Designing a minibinder against a cyanobacterial peptidase A2 domain

The target is a peptidase A2 domain-containing protein from Cyanophyceae.

Target sequence: MGEVRVTVKLINATDEKLINRGLLNPNLLRVYETQALVDTGATHAVIPMNIVQLLGLKISGQQIAEFADSRQEVVGLTSSVIIQIEGLDTIQTALVTGSEVLIGQTVLEDLNLLVDCRGERLTLNSKTS

Starting binder: ELKELFELFNELIQEADDIFEELLQNDDYDEEMKELSKIYQDFMYVAQEIKQGEDDYDFIRDVFIKLFEKFTIFEQKYGLYPFDGEIEIKQ

Folding the sequences together gives this model.
Amino acid sequence: MGEVRVTVKLINATDEKLINRGLLNPNLLRVYETQALVDTGATHAVIPMNIVQLLGLKISGQQIAEFADSRQEVVGLTSSVIIQIEGLDTIQTALVTGSEVLIGQTVLEDLNLLVDCRGERLTLNSKTS
Amino acid sequence: ELKELFELFNELIQEADDIFEELLQNDDYDEEMKELSKIYQDFMYVAQEIKQGEDDYDFIRDVFIKLFEKFTIFEQKYGLYPFDGEIEIKQ
């Protein structure tokens, strides 16, 4: 049982707001779809610089990123990005580093998703409350 | 060249994004948002055309100059100067 990967859609939040107001043509929406690695050892989502640029996200501020192997780096932090997984949306800021999109704990918790390592997938947390 | 023009388009798109974020904080700016969105869409369409292989530099430069002038007029009309940056256009 190795890596868990999921299809994610990354969406520029400003573009979506303008489209919803009828002020921007939907075919101009800045969006990127990719396979993301689920990394339960990461707190925050990670988006590579090239994808940040494609989405038109700003980089504001810096943060120390700690990875699952305990490495630490000073990296940029994006403006708000919409992360969509299986039709569920969350608005996040992300760390700008690496070569692939990573999904961390803040996305999983906000979307109420569980990691199924045996099935190599994400499942909905079906807690009854 | 085209890379430099593309970077200028993206810079102005970013400036427009910052104005939209400010305008979206209040409901009183519908006219400003409507005017800016027209200019913004034109910037984004041209940037998209460059990504898709449009390579007529003189045409793209002329469009950029016209759109930049519209953006400047918009800023002056509404007193909106979220950036203190300067943009140079080579001829």
């Amino acid at each position: 049982m190795g890596e868990v990967r999921v299809t994610v859609k990354l969406i520029n939040a400003t573009d979506e707001k303008l489209i919803n107001r009828g002020l921007l043509n939907p075919n101009l929406l800045r969006v990127y779809e990719t396979q993301a690695l689920v990394d339960t050892g990461a707190t925050h989502a990670v988006i590579p610089m090239n994808i940040v640029q494609l989405l038109g996200l700003k980089i504001s501020g810096q943060q120390i990123a700690e990875f699952a192997d305990s490495r630490q780096e000073v990296v940029g932090l994006t403006s708000s990005v919409i992360i969509q997984i299986e039709g569920l949306d969350t608005i996040q800021t992300a760390l700008v580093t690496g070569s692939e999109v990573l999904i961390g704990q803040t996305v999983l918790e906000d979307l109420n998703l569980l990691v199924d390592c045996r099935g190599e997938r994400l499942t909905l947390n079906s807690k009854t409350s | 060249e085209l890379k430099e023009l593309f970077e200028l388009f993206n810079e102005l798109i970013q400036e427009a994004d910052d104005i939209f974020e400010e305008l979206l904080q209040n409901d009183d700016y519908d006219e400003e948002m409507k005017e800016l969105s027209k200019i913004y869409q034109d910037f984004m369409y041209v940037a998209q055309e460059i990504k898709q292989g449009e390579d007529d530099y003189d045409f793209i430069r002329d469009v950029f100059i016209k759109l930049f002038e519209k953006f400047t007029i918009f800023e002056q009309k509404y007193g909106l100067y979220p950036f203190d940056g300067e943009i140079e256009i080579k001829q």

All structures here are computed, and every effect on binding is a judgment drawn from a model's assessment of the interface, not a measurement.

The first trial changes the binder's aspartate 56 to threonine, which is predicted to impair binding. Asp56 sits in a loop with no steady target contact, yet the variant cannot be placed reliably on the target. The contacts do not explain this.

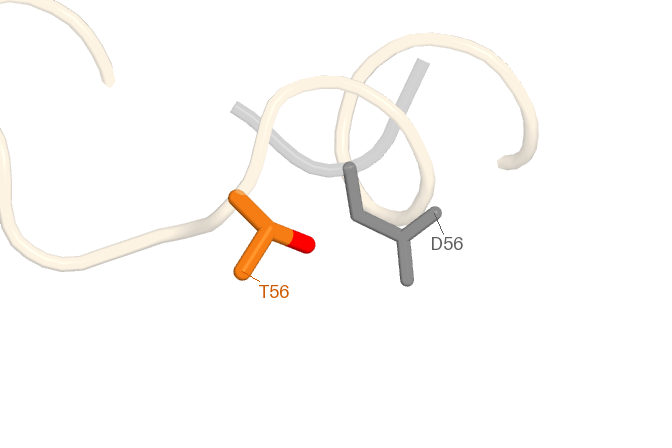
Aspartate 56 to threonine, with the old side chain gray and the new one orange; target residues, blue in these close-ups, are too distant to appear. In every panel, a dashed line is a polar contact in that particular model; some don't hold up in repeat predictions, and the text doesn't count them.

Trial 2, lysine 51 to methionine in the binder's second helix, scores level with the starting design and is not kept. Both side chains only graze the target's Leu54, probably too lightly for a more hydrophobic residue to matter.

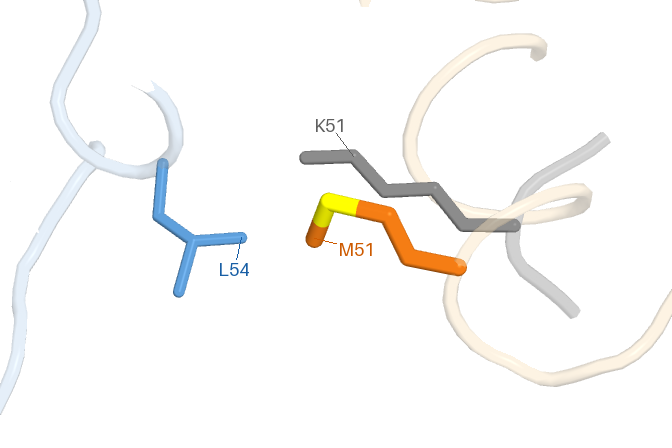
Lysine 51 to methionine, beside the target's Leu54.

Trial 3 combines phenylalanine 9 to valine, glutamine 14 to leucine, aspartate 30 to glutamate and methionine 33 to leucine. Together they are predicted to improve binding, and all are carried forward. In the first helix, position 9 has no steady target contact either way, while Leu14 rests against the target's Gly56, where glutamine only brushed Leu57 and Lys58. In the second helix, the longer Glu30 reaches a salt bridge with the target's Arg21 that aspartate did not make. Leu33 trades methionine's packing against the target's Leu23 for light contact with Leu18, Arg21 and Leu23. The binder's Phe20 also gains contact with the target's Thr14. No single replacement can take the credit.

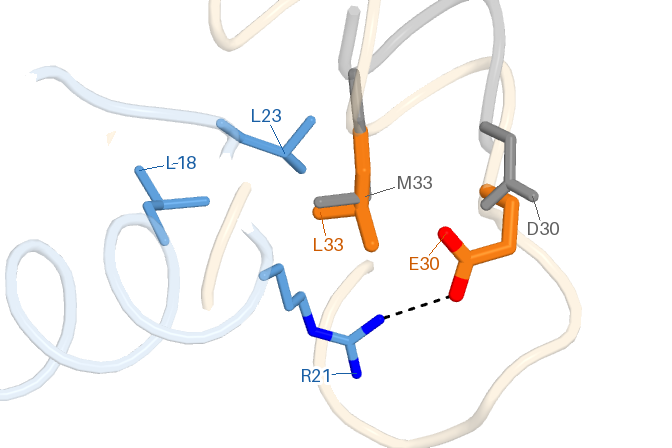
Methionine 33 to leucine and aspartate 30 to glutamate, with the target's Leu18, Arg21 and Leu23.

Trial 4 changes aspartate 17 to asparagine, phenylalanine 20 to tyrosine, serine 37 to asparagine and tyrosine 45 to phenylalanine. It scores far below the best design so far and is dropped. No dependable bound arrangement emerges, so only the old contacts can guide us. On the target, Asp17 paired with Arg30, Phe20 lay against Thr14 and Leu18, Ser37 sat against Leu23, and Tyr45 hydrogen-bonded to Asn25 while covering Leu28. Removing a charge, adding polarity or bulk beside leucines, or deleting a hydroxyl could each contribute.

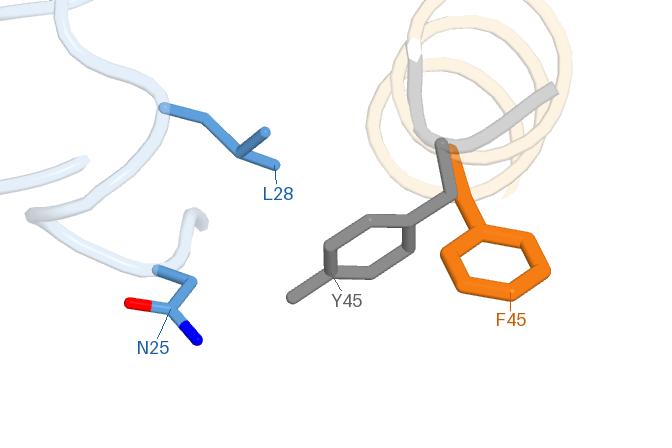
Tyrosine 45 to phenylalanine, laid onto the earlier design's pose, with the target's Asn25 and Leu28.

In trial 5, glutamate 21 to aspartate is predicted to improve binding and is kept. In the best design so far, this first-helix glutamate has no steady partner, whereas aspartate forms a salt bridge with the target's Lys58. The shorter side chain may hold the same charge in a better place. The binder's Asp17 also gains a hydrogen bond to the target's Thr14 and loses its salt bridge to Arg30, and the binder's Asp27 loses one to Arg21.

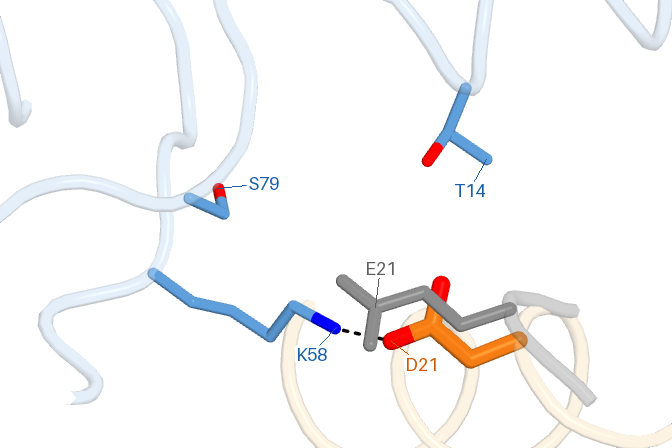
Glutamate 21 to aspartate, with the target's Thr14, Lys58 and Ser79.

Trial 6 makes tyrosine 45 to phenylalanine alone. Binding is predicted to be greatly impaired, and tyrosine stays. This second-helix residue hydrogen-bonds to the target's Asn25 and lies against Leu28; without its hydroxyl, the model finds no convincing complex. A purely hydrophobic ring may suit this partly polar spot poorly. This replacement could be enough to explain trial 4, though that does not clear its companions.

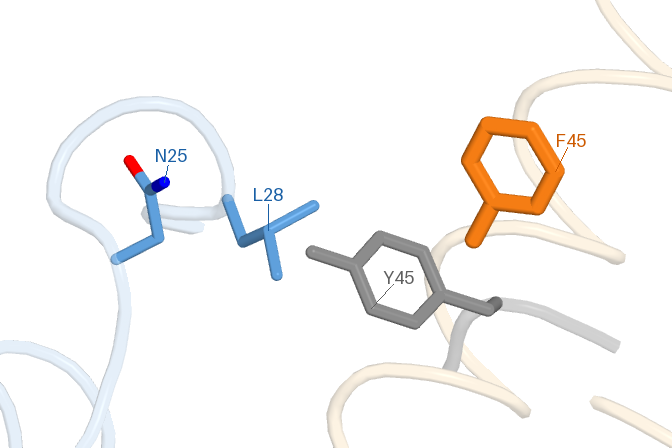
Tyrosine 45 to phenylalanine, with the target's Asn25 and Leu28.

Leucine 33 to phenylalanine, tyrosine 40 to phenylalanine and lysine 51 to valine make up trial 7, which scores far below the best design so far and is discarded. Its placement on the target is uncertain. Leu33 and Lys51 made only glancing contacts, but Tyr40, in the second helix, hydrogen-bonded to the target's Asp15 and Arg30 while its ring lay against Leu18 and Leu24. Phenylalanine cannot make those hydrogen bonds, although the other replacements may share the blame.

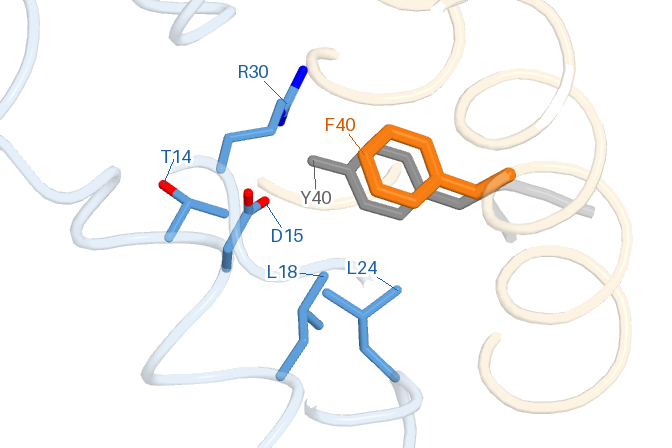
Tyrosine 40 to phenylalanine, with the target's Thr14, Asp15, Leu18, Leu24 and Arg30.

Trial 8 brings together aspartate 17 to alanine, phenylalanine 20 to tyrosine, leucine 33 to phenylalanine and lysine 34 to tryptophan. The set is predicted to impair binding severely and is not kept. Again no reliable complex forms. Alanine cannot reproduce Asp17's hydrogen bond to the target's Thr14 or its salt bridge, now with Lys58. Tyr20 adds a hydroxyl where phenylalanine met Thr14 and Leu18, and large rings at 33 and 34 might crowd the target's Leu23, which the old residues just touched. These effects cannot be separated.

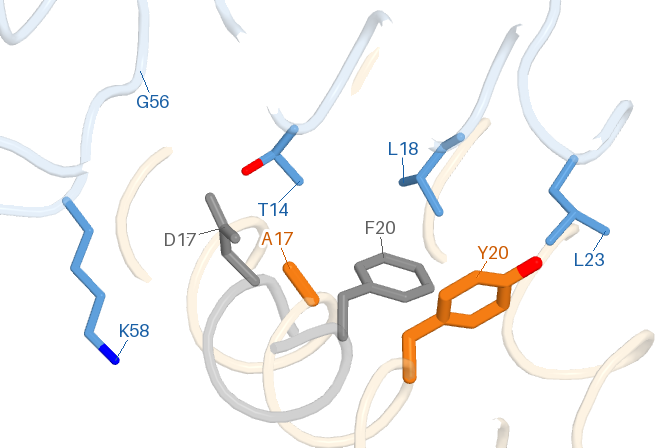
Aspartate 17 to alanine and phenylalanine 20 to tyrosine, with the target's Thr14, Leu18, Leu23, Gly56 and Lys58.

With methionine 44 to leucine, trial 9 scores above the best design so far and takes its place. From the second helix, methionine packed against the target's Leu28 and Arg30. Leucine keeps that packing and adds Leu24, suggesting that its branched shape fills this hydrophobic patch better.

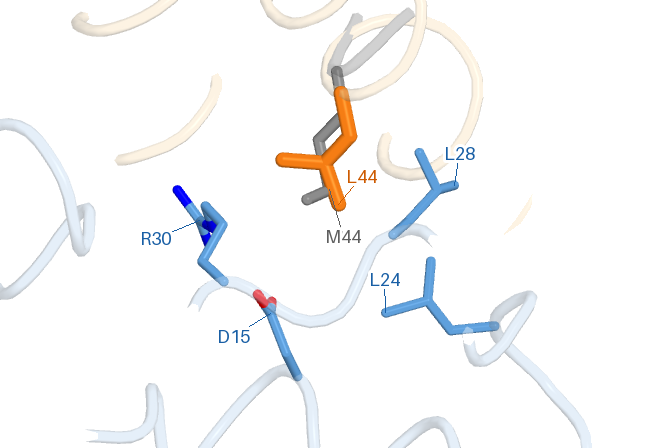
Methionine 44 to leucine, with the target's Asp15, Leu24, Leu28 and Arg30.

Trial 10, aspartate 17 to serine, leaves predicted binding essentially unchanged, and aspartate is retained. Asp17 hydrogen-bonds to and presses against the target's Thr14, while serine hardly reaches it. Those contacts appear dispensable here: a visible hydrogen bond need not bring a net gain.

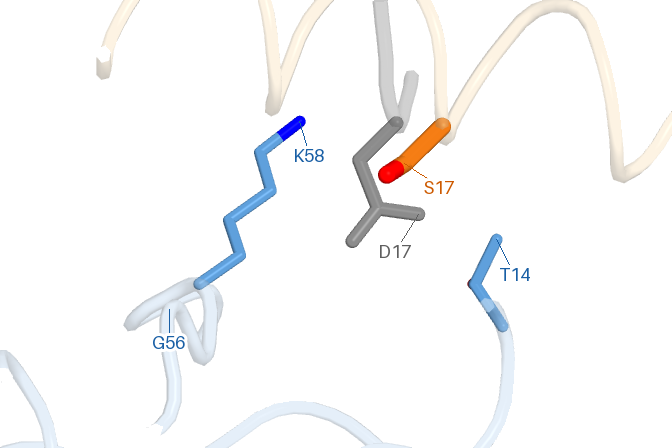
Aspartate 17 to serine, with the target's Thr14, Gly56 and Lys58.

Leucine 67 to asparagine, in trial 11, scores about even with the best design so far and is not adopted. Neither side chain at this third-helix position makes steady contact with the target. Elsewhere, the binder's Gln48 gains a hydrogen bond to the backbone of the target's Asn27, and Tyr45 loses its hold on Asn25 and Leu28. The lost hydrogen bond is therefore unlikely to be the whole story of trial 6.

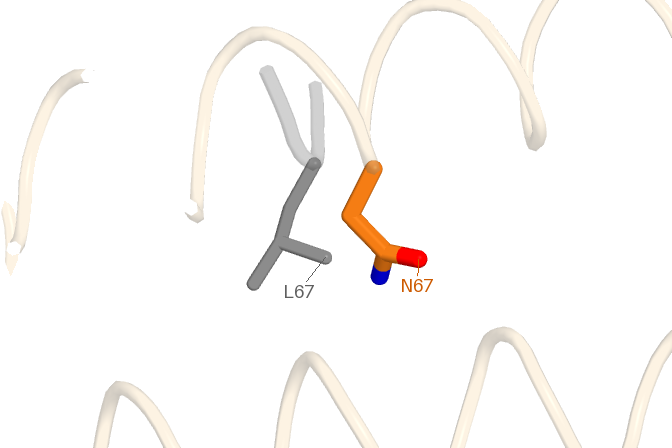
Leucine 67 to asparagine, with no target residue near enough to draw.

Trial 12 changes aspartate 18 to threonine, serine 37 to alanine and leucine 67 to asparagine. The combination is predicted to improve binding and is carried forward. In the first helix, Thr18 gives up aspartate's salt bridge and only skims the target's Lys58. In the second, Ala37 nestles against the target's Leu23 as serine did, but without a hydroxyl, which plausibly suits a leucine neighbor. Asn67 remains out of contact, and Tyr45 again loses its hydrogen bond and packing. Since Asn67 alone changed little, the gain probably involves position 18 or 37, though neither is isolated.

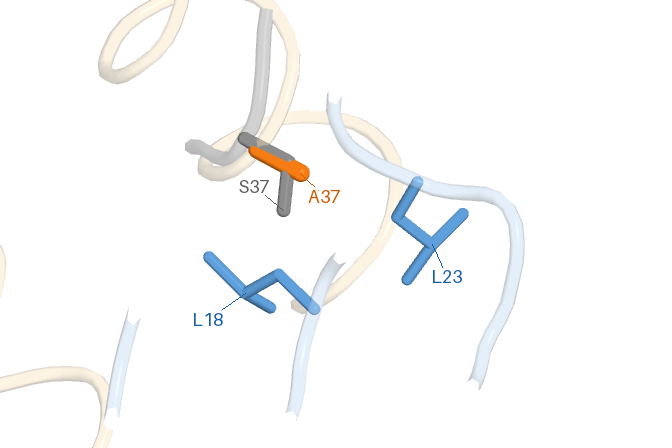
Serine 37 to alanine, with the target's Leu18 and Leu23.

Trial 13, lysine 34 to isoleucine, makes no appreciable difference to predicted binding, so lysine stays. Both side chains merely brush the target's Leu23 from the second helix, apparently leaving little hydrophobic surface to bury.

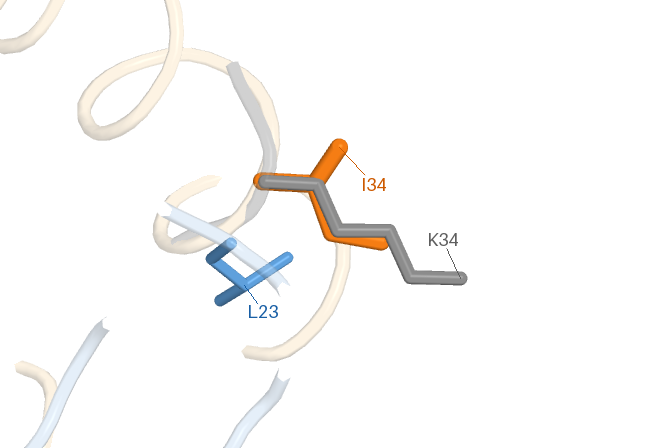
Lysine 34 to isoleucine, beside the target's Leu23.

Trial 14 combines leucine 14 to phenylalanine, phenylalanine 20 to leucine, tyrosine 40 to phenylalanine and tyrosine 45 to asparagine. It scores below the best design so far and is set aside. Phe14 lies against the target's Lys58, as leucine now does, and Asn45 packs against Leu28, which tyrosine was only grazing. Leu20 keeps the target's Leu18 but loses Thr14, while Phe40 keeps Leu18 and Leu24 but loses the hydrogen bonds to Asp15 and Arg30. The binder's Asp21 gains a hydrogen bond to Thr14, and its Asp17 pairs with Arg30 but comes close to the like charge of Asp15. The losses and this repulsion may explain the decline. Still, a complex forms without either tyrosine.

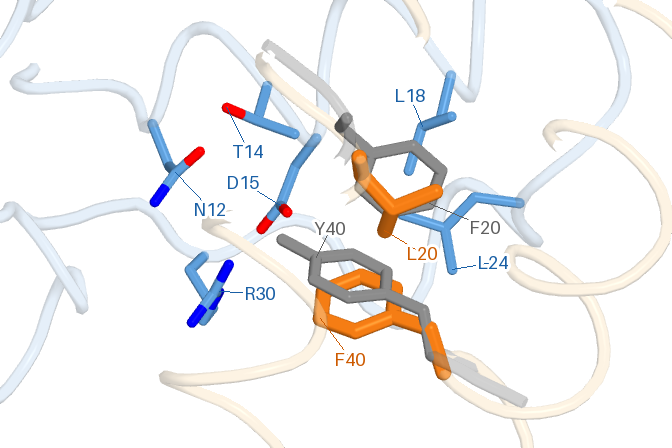
Tyrosine 40 to phenylalanine and phenylalanine 20 to leucine, with the target's Asn12, Thr14, Asp15, Leu18, Leu24 and Arg30.

In trial 15, alanine 37 to isoleucine is predicted to impair binding sharply and is rejected. Alanine fits against the target's Leu23, but isoleucine yields no trustworthy complex. Serine and alanine are both accommodated here, while asparagine was part of the large drop in trial 4, so space seems to be the limit.

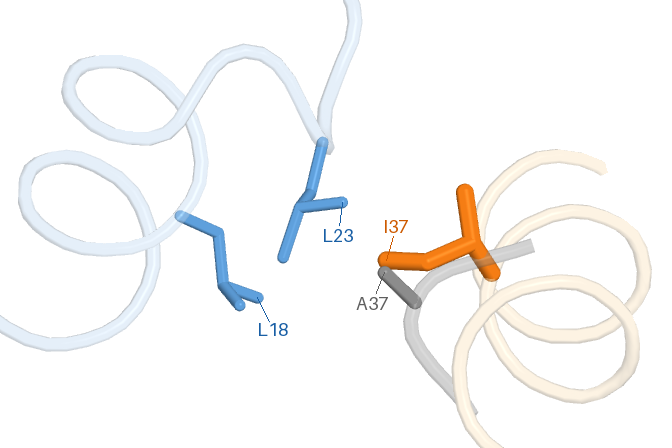
Alanine 37 to isoleucine, with the target's Leu18 and Leu23.

Trial 16 changes isoleucine 13 to leucine, leucine 14 to methionine, phenylalanine 20 to tyrosine and tyrosine 40 to leucine. It scores far below the best design so far and is not kept. The model cannot settle on a bound arrangement. Ile13 had only skimmed the target's Arg30, and Leu14 lay against Lys58. Leu40 lacks both the ring and the hydroxyl that tyrosine used, and Tyr20 again brings a polar group toward the target's Leu18. Every variant with Tyr20 fares badly, but always alongside other replacements.

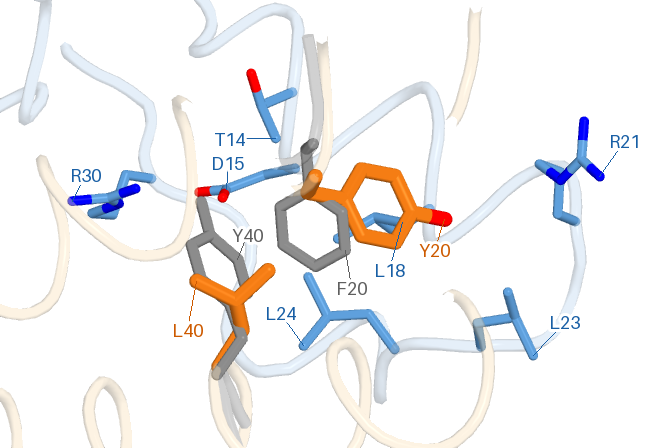
Tyrosine 40 to leucine and phenylalanine 20 to tyrosine, laid onto the earlier design's pose, with target residues including Asp15, Leu18, Leu24 and Arg30.

The best design overall comes from trial 12 and includes the replacements from trials 3, 5 and 9. It scores far above the start, with a confidently predicted interface.

Final binder: ELKELFELVNELILEADTIFDELLQNDDYEEELKELAKIYQDFLYVAQEIKQGEDDYDFIRDVFIKNFEKFTIFEQKYGLYPFDGEIEIKQ

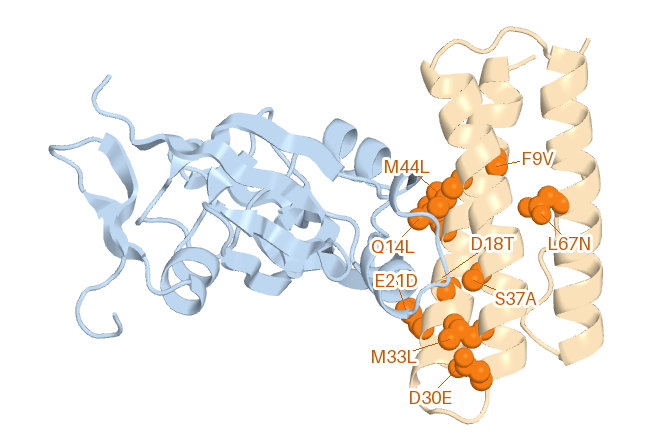
The final complex, with the target pale blue, the binder pale orange and side chains that differ from the start as orange spheres.

The predictions favor a binder whose first two helices cover the target's Leu18, Leu23, Leu24 and Leu28 and meet the polar groups around them. In the second helix, they favor leucine at 44 and a small residue at 37. Tyr40 serves both hydrophobic and polar partners, and Gln41 packs against the target's Leu24 and Leu28 while hydrogen-bonding to the backbone of Asn25, though it is never varied. Leu33 lies against the target's Arg21 and Leu23.

In the first helix, the predictions favor aspartate at 21, facing the target's Lys58, and retain Phe20 against Thr14 and Leu18, Leu14 against Lys58, and the untested Leu24 against Arg21. Asp17 contacts the target's Thr14 and Lys58, but serine does about as well. Hydrophobic replacements at binder positions 34 and 51 bring no predicted gain.

The clearest things to avoid are bulk at 37, phenylalanine at 45 and, for unexplained reasons, threonine at 56. Tyrosine at 20, phenylalanine at 33 and loss of Tyr40 are also disfavored, though only on evidence from combined replacements.